Student: The target is a bacterial protein of the glyoxalase/bleomycin resistance protein/dioxygenase superfamily, and the binder is a 91-residue minibinder.

Target: MEIRRISHIGVGVRNLGAAKRFFETSFGFKTVEESTGMGLHVAFLAGGATPIELIQDEVPGGTIDKFIEKRGEGIHHLCFEVADIRKAMEELRSCGIRFLDQKPREGAHEALVAFIHPKDSYGVLIELAEYPGKTEAGFDHSCAGSAQRES

Starting design: MSRRIKKLMRKLIDLIEEMLENNNYDEEVVDELFELISELTSAMDEDGEKEIAQGLFQKIIQVAFNLDDDDDDDDREILEELKDFLQKELQ

Structure prediction before any mutation:
Amino acid sequence: MEIRRISHIGVGVRNLGAAKRFFETSFGFKTVEESTGMGLHVAFLAGGATPIELIQDEVPGGTIDKFIEKRGEGIHHLCFEVADIRKAMEELRSCGIRFLDQKPREGAHEALVAFIHPKDSYGVLIELAEYPGKTEAGFDHSCAGSAQRES
Amino acid sequence: MSRRIKKLMRKLIDLIEEMLENNNYDEEVVDELFELISELTSAMDEDGEKEIAQGLFQKIIQVAFNLDDDDDDDDREILEELKDFLQKELQ
Repeated sequence: MEIRRISHIGVGVRNLGAAKRFFETSFGFKTVEESTGMGLHVAFLAGGATPIELIQDEVPGGTIDKFIEKRGEGIHHLCFEVADIRKAMEELRSCGIRFLDQKPREGAHEALVAFIHPKDSYGVLIELAEYPGKTEAGFDHSCAGSAQRES
Repeated sequence: MSRRIKKLMRKLIDLIEEMLENNNYDEEVVDELFELISELTSAMDEDGEKEIAQGLFQKIIQVAFNLDDDDDDDDREILEELKDFLQKELQ
């Protein structure tokens, strides 16, 4: 199986506001989406072909803080867009790859998602995502405010 | 919450307690833990418990990153936090 693209790179940070300013002022990124929920504060930054997703806990001591305690601030996960997540999971399992999910679950932007066990991916948390068939390329984070998701 | 979800949560808590009491983090036990977690999250998603399932999944990711380390003290803390989360959801 083949991925369509790298959908985004998730980065765990201690201070989301400071991290946003760093990427915006140093590299010209633009925040195209920012949200809170499920104990997390998340910002999507567009600046090239692949957006960066900055992730911080809403309350100290959460899962991102624990990640940072063990590994430092940095890349938390990679998200690969696939055309058919159930088929992708089936093919990868046939190669001995384990998933943290039995079957796809709902993720952001109406995606179906599943996570590969990091032991089977060189310690990198890999998320697979299938986006709804609203466009051929799926969700495009590089287009500020143009996504037709709410209303 | 469904009886199936509560049963799975109790099984998961029981396994975690056994792991903590015996200080047992062998690969087979860790695999069983992730199988139970996977069953639980799938059942919660089917029953529409999306906020709880998302919170649990964040804990699953944390566990997956940290149980691969050789630091047993961190392993215990993470498992205790997962157990506490599950116990609160059962109340």

How does the starting design sit?

Tutor: The prediction cannot place it reliably on the target. All the structures and effects we discuss are computed, not measured.

Student: What happens in the first round, with binder replacements A53D and A64V in helix 3 and D69S in a loop?

Tutor: Computed binding goes down. The binder has no dependable placement before or after, so contacts cannot explain the drop. The starting sequence remains the working design.

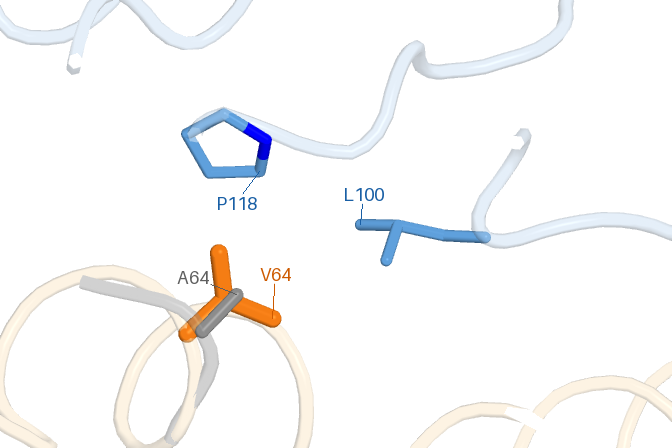
A64V near target L100 and P118, with the old side chain gray, the new one orange and target residues blue. Only one of the repeated predictions is pictured each time, with dashes for its possible hydrogen bonds; the description keeps to bonds found in a majority of the models.

Student: And K59L with I60L, in helix 3?

Tutor: Computed binding goes up, and both replacements enter the working design. The binder now settles into a pose, with L60 against the target's L100, a natural hydrophobic pairing. L59 has no consistent partner, though it could help indirectly, so neither gets sole credit.

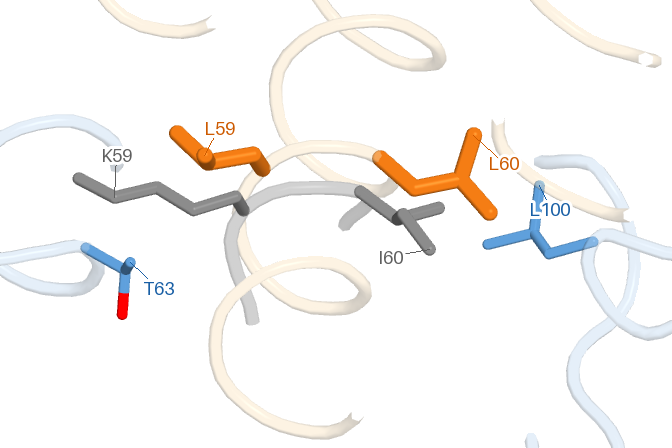
I60L and K59L with target T63 and L100.

Student: What does F57V do, in the same helix?

Tutor: It lowers computed binding. The phenylalanine lies against target L100, D101, R105 and F115, while valine reaches only R105 and F115. Binder I61 picks up F115, but Q62 loses target K66. The ring's reach probably matters, and F57 stays.

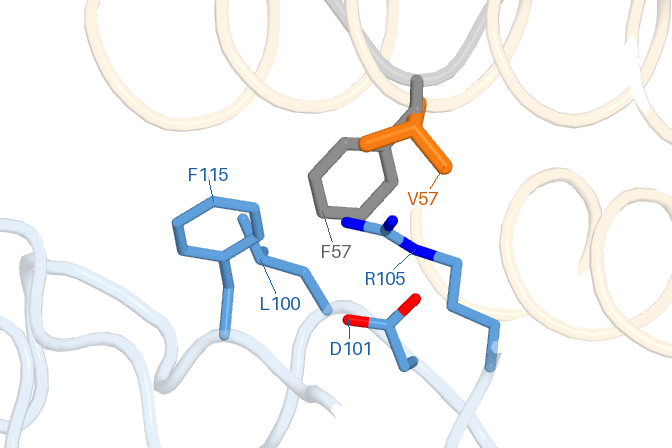
F57V with target L100, D101, R105 and F115.

Student: How about Q58K in helix 3 with E81I in helix 4?

Tutor: Computed binding falls, and the pose becomes uncertain. In the working design, Q58 rests on target T63 and E81 forms a salt bridge with target K66. Isoleucine cannot pair with a charge, which may contribute. Neither replacement is kept.

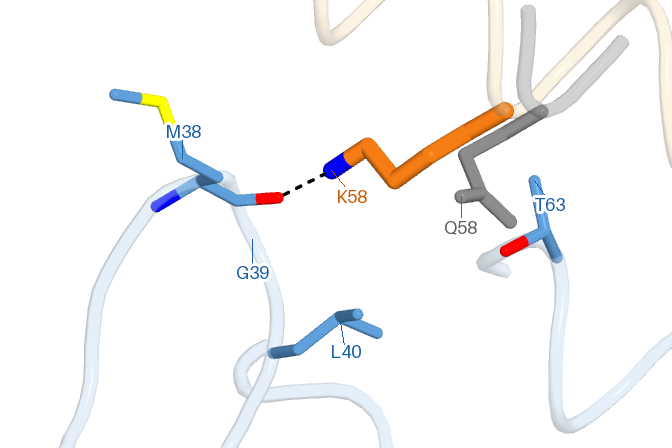
Q58K with target M38, G39, L40 and T63.

Student: What about S38I, in helix 2?

Tutor: Computed binding rises, so I38 joins the working design. Serine hydrogen-bonds to the backbone of target L100, whereas isoleucine nestles against L100, D101 and Q102. Binder S42 also gains a hydrogen bond to Q102 and A64 meets L100, although D74 slips off target K70. Covering this loop with a nonpolar side chain seems worth more than serine's bond.

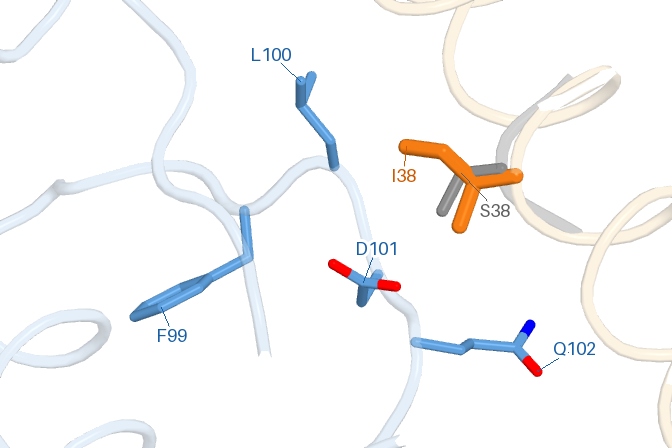
S38I with target F99, L100, D101 and Q102.

Student: Suppose the round brings S42H in helix 2 and E81W.

Tutor: Computed binding goes down, and both are dropped. Histidine preserves the hydrogen bond to target Q102 and adds contact with K103. Tryptophan, however, only leans on K66, where glutamate makes a salt bridge. Binder F34 also loses L100, and E46 loses K103. Any of these losses could matter.

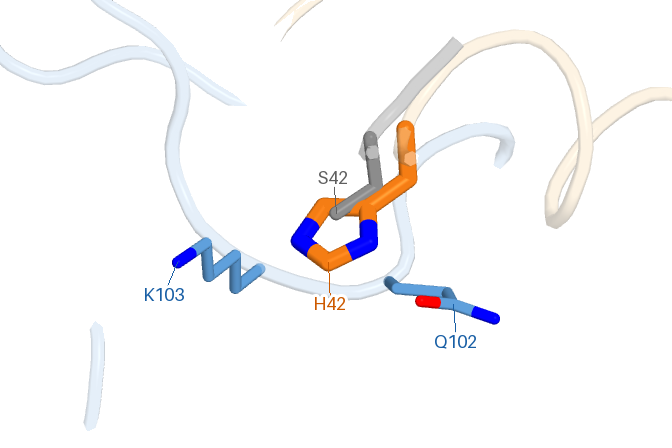
S42H with target Q102 and K103.

Student: And I38V, D69L and D74V, the latter in helix 4?

Tutor: That set reduces computed binding and is discarded. Valine at 38 touches the same target residues as isoleucine. Leucine at 69 gives up aspartate's salt bridge to target K70, while position 74 only grazes K70 either way. The missing charge pair is a plausible cause, but it is not isolated.

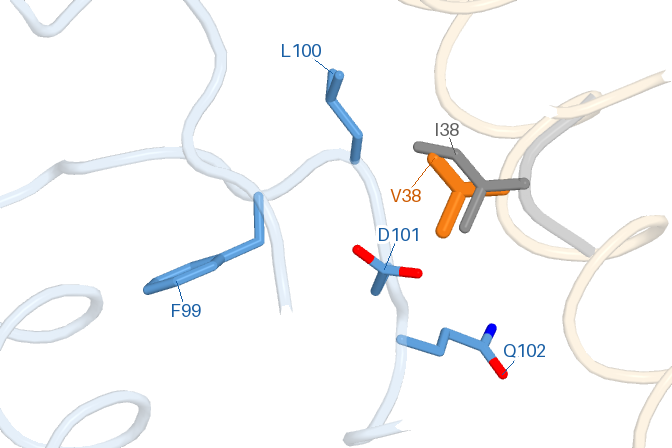
I38V with target F99, L100, D101 and Q102.

Student: What comes of L60N?

Tutor: Computed binding declines. Leucine sits firmly against target L100, and asparagine hardly reaches it. A polar amide is presumably a poor partner for that oily side chain, so L60 remains.

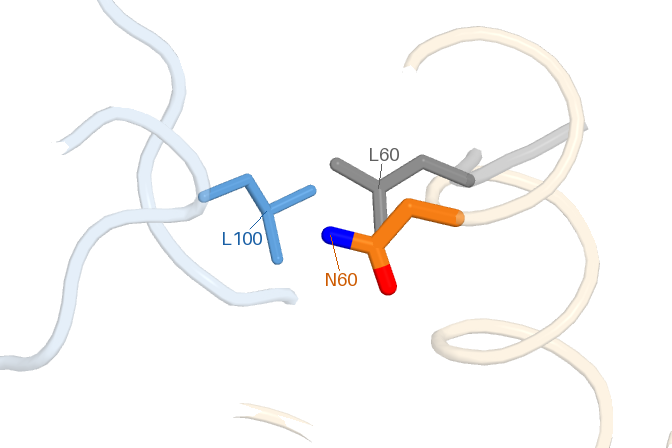
L60N with target L100.

Student: What about S42Q and D45L in helix 2, with E51R in helix 3?

Tutor: Computed binding holds about level. Q42 touches target Q102 and K103 but lacks serine's hydrogen bond. L45 finds R105, where aspartate has no regular partner, and R51 loses glutamate's faint contact with target M38. Binder E46 and D68 leave K103 and K119, respectively. Gains and losses may cancel, and the working design is unchanged.

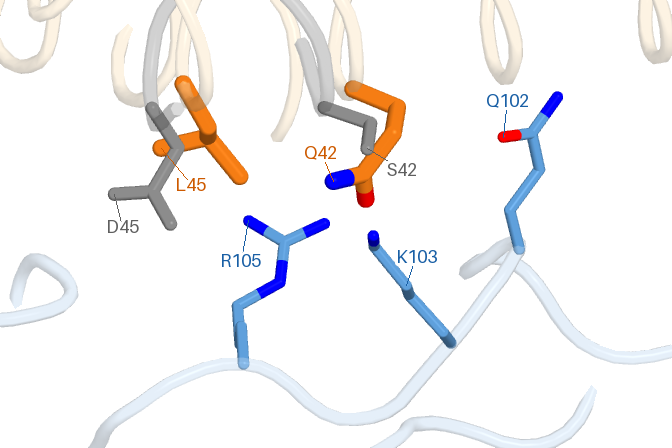
S42Q and D45L with target Q102, K103 and R105.

Student: How does F34L in helix 2 fare alongside L60F and A64G?

Tutor: Computed binding goes down sharply, and no reliable pose remains. The original residues all touch target L100, with F34 also on H117 and A64 on P118. Reshaping them together probably spoils the fit, and glycine may loosen the helix. All are rejected.

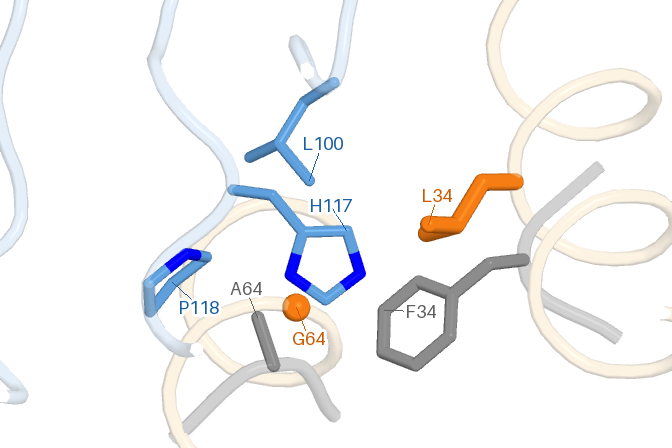
A64G and F34L with target L100, H117 and P118.

Student: And F57D?

Tutor: The fall in computed binding is large. Aspartate forms a salt bridge with target R149 but abandons the ring's contacts with L100, D101, R105 and F115. A charge pair apparently cannot stand in for that broad packing, so F57 stays.

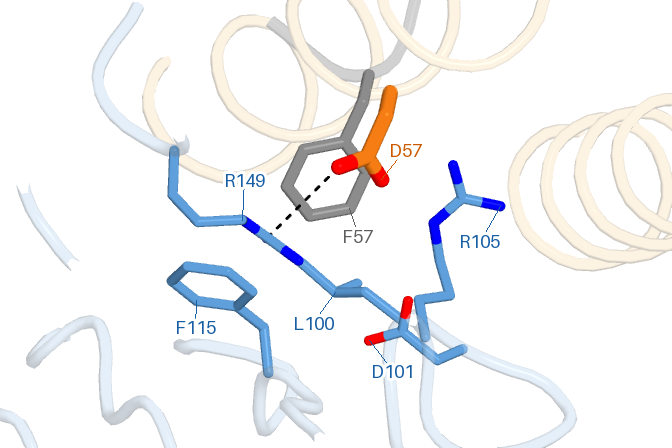
F57D with target L100, D101, R105, F115 and R149.

Student: What does L36V do, in helix 2?

Tutor: Computed binding is essentially unchanged. Neither side chain has lasting contact with the target, which fits the result. The working design retains leucine.

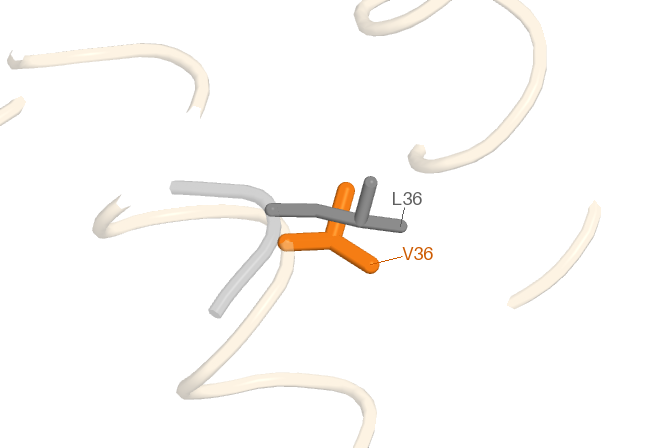
L36V, with no target residue near enough to draw.

Student: What about I38A with N66A in helix 3?

Tutor: Computed binding drops steeply, and neither is adopted. Alanine at 38 still meets target D101 and Q102 but no longer reaches L100. Binder position 66 merely brushes K70 before and after, so lost packing on L100 is the likelier explanation.

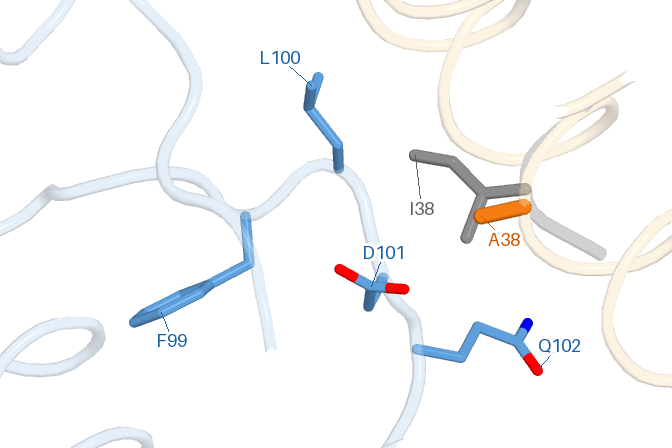
I38A with target F99, L100, D101 and Q102.

Student: And F34E, E51R and Q58R together?

Tutor: Computed binding goes up, and the working design takes all three. E34 trades phenylalanine's packing on L100 and H117 for a hydrogen bond to H117. R51 rests against target M38, which glutamate only skims. R58 keeps glutamine's contact with T63, adds M38 and L40, and hydrogen-bonds to the M38 backbone. Binder A64 also gains H117, and N66 settles against K70.

Arginine's long stem and hydrogen-bonding tip seem suited to the M38 loop. Still, credit cannot be divided, and E51R also appears in the earlier round that leaves computed binding level.

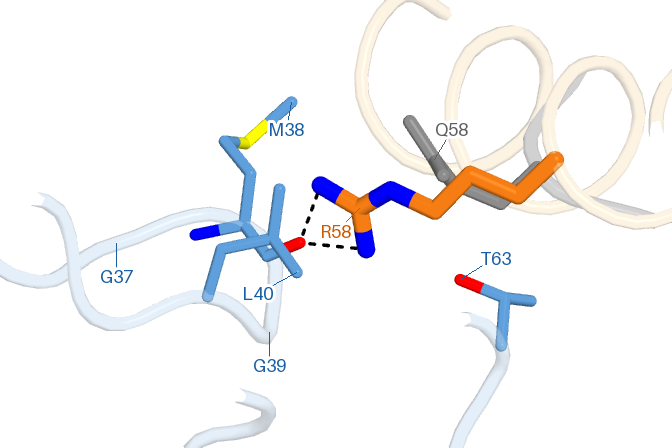
Q58R with target G37, M38, G39, L40 and T63.

Student: What follows from S42Q, F57L and D74G?

Tutor: Computed binding goes down, so none is retained. L57, like valine, holds R105 and F115 but loses L100 and D101. G74 removes the salt bridge that D74 now makes with K70. Q42 shifts the hydrogen bond from Q102 to the K103 backbone, and binder E46 loses K103. New contacts from binder I61 to F115, Q62 to T63 and D71 to K70 apparently fail to compensate.

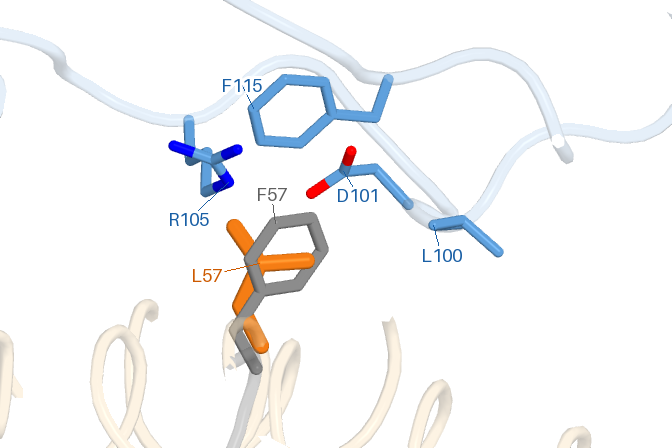
F57L with target L100, D101, R105 and F115.

Student: How about D31Q and E34N, in helix 2?

Tutor: Computed binding plunges, and both acids stay. Q31 loses aspartate's salt bridge to target R98, while the shorter N34 scarcely touches H117, the partner in glutamate's hydrogen bond. These polar links look important, though the round cannot separate them.

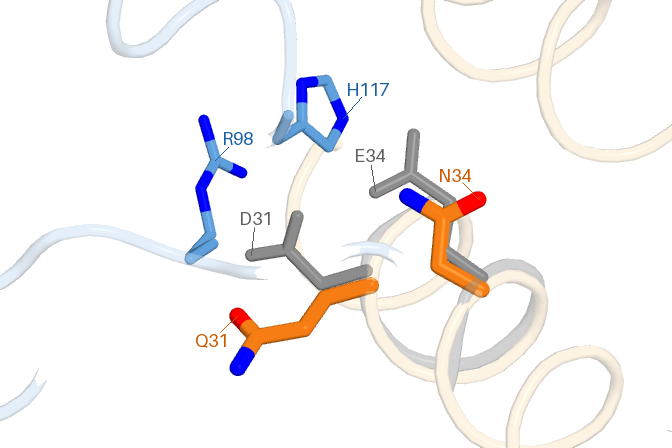
E34N and D31Q with target R98 and H117.

Student: And K6R in helix 1, D45L, and D68S in a loop?

Tutor: Computed binding stays about the same, as does the working design's sequence, since none is adopted. Position 6 has no regular partner, and 68 only grazes K119, before or after. L45 firms up a faint contact with R105, and binder K50 gains a salt bridge to E106. Perhaps offsetting this, F57 loses D101 and F65 loses its backbone hydrogen bond to R71.

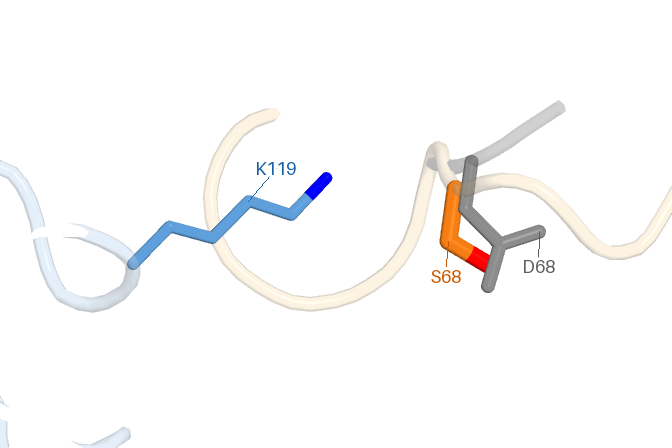
D68S with target K119.

Student: Which design is best overall?

Tutor: The one carrying F34E, S38I, E51R, Q58R, K59L and I60L. Its computed binding is far above the start, and its interface is predicted with confidence.

Final design: MSRRIKKLMRKLIDLIEEMLENNNYDEEVVDELEELIIELTSAMDEDGEKRIAQGLFRLLIQVAFNLDDDDDDDDREILEELKDFLQKELQ

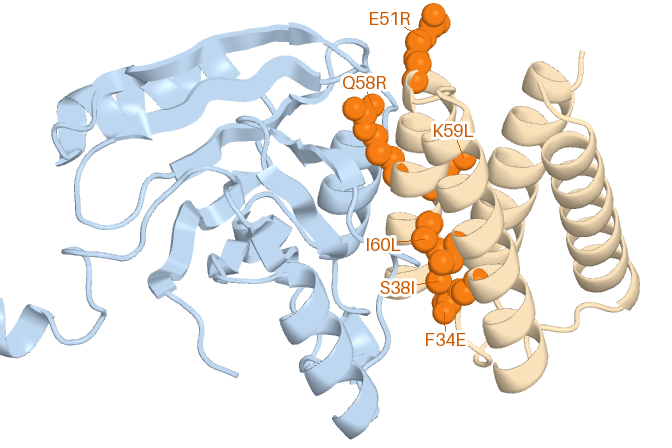
The whole final complex, with the target pale blue, the binder pale orange and side chains that differ from the start as orange spheres.

Student: What does this target want from a binder?

Tutor: The predictions favor nonpolar cover around target L100, supplied by binder helices 2 and 3. Single replacements give the clearest support: isoleucine at 38, leucine at 60, and phenylalanine at 57, which also spans R105 and F115. A64 adjoins them, while I61 and F65 meet L125, though those two are never varied.

Around that center, the predictions favor acids: binder D31 facing R98, E34 facing H117, D74 facing K70 and E81 facing K66. They also favor S42 bonding to Q102 and arginines at 51 and 58 against target M38. This evidence is less direct, because it comes from combined replacements.

They disfavor shrinking 38 or 57, making 57 or 60 polar, and stripping away the acids. An added contact alone is no assurance of higher computed binding.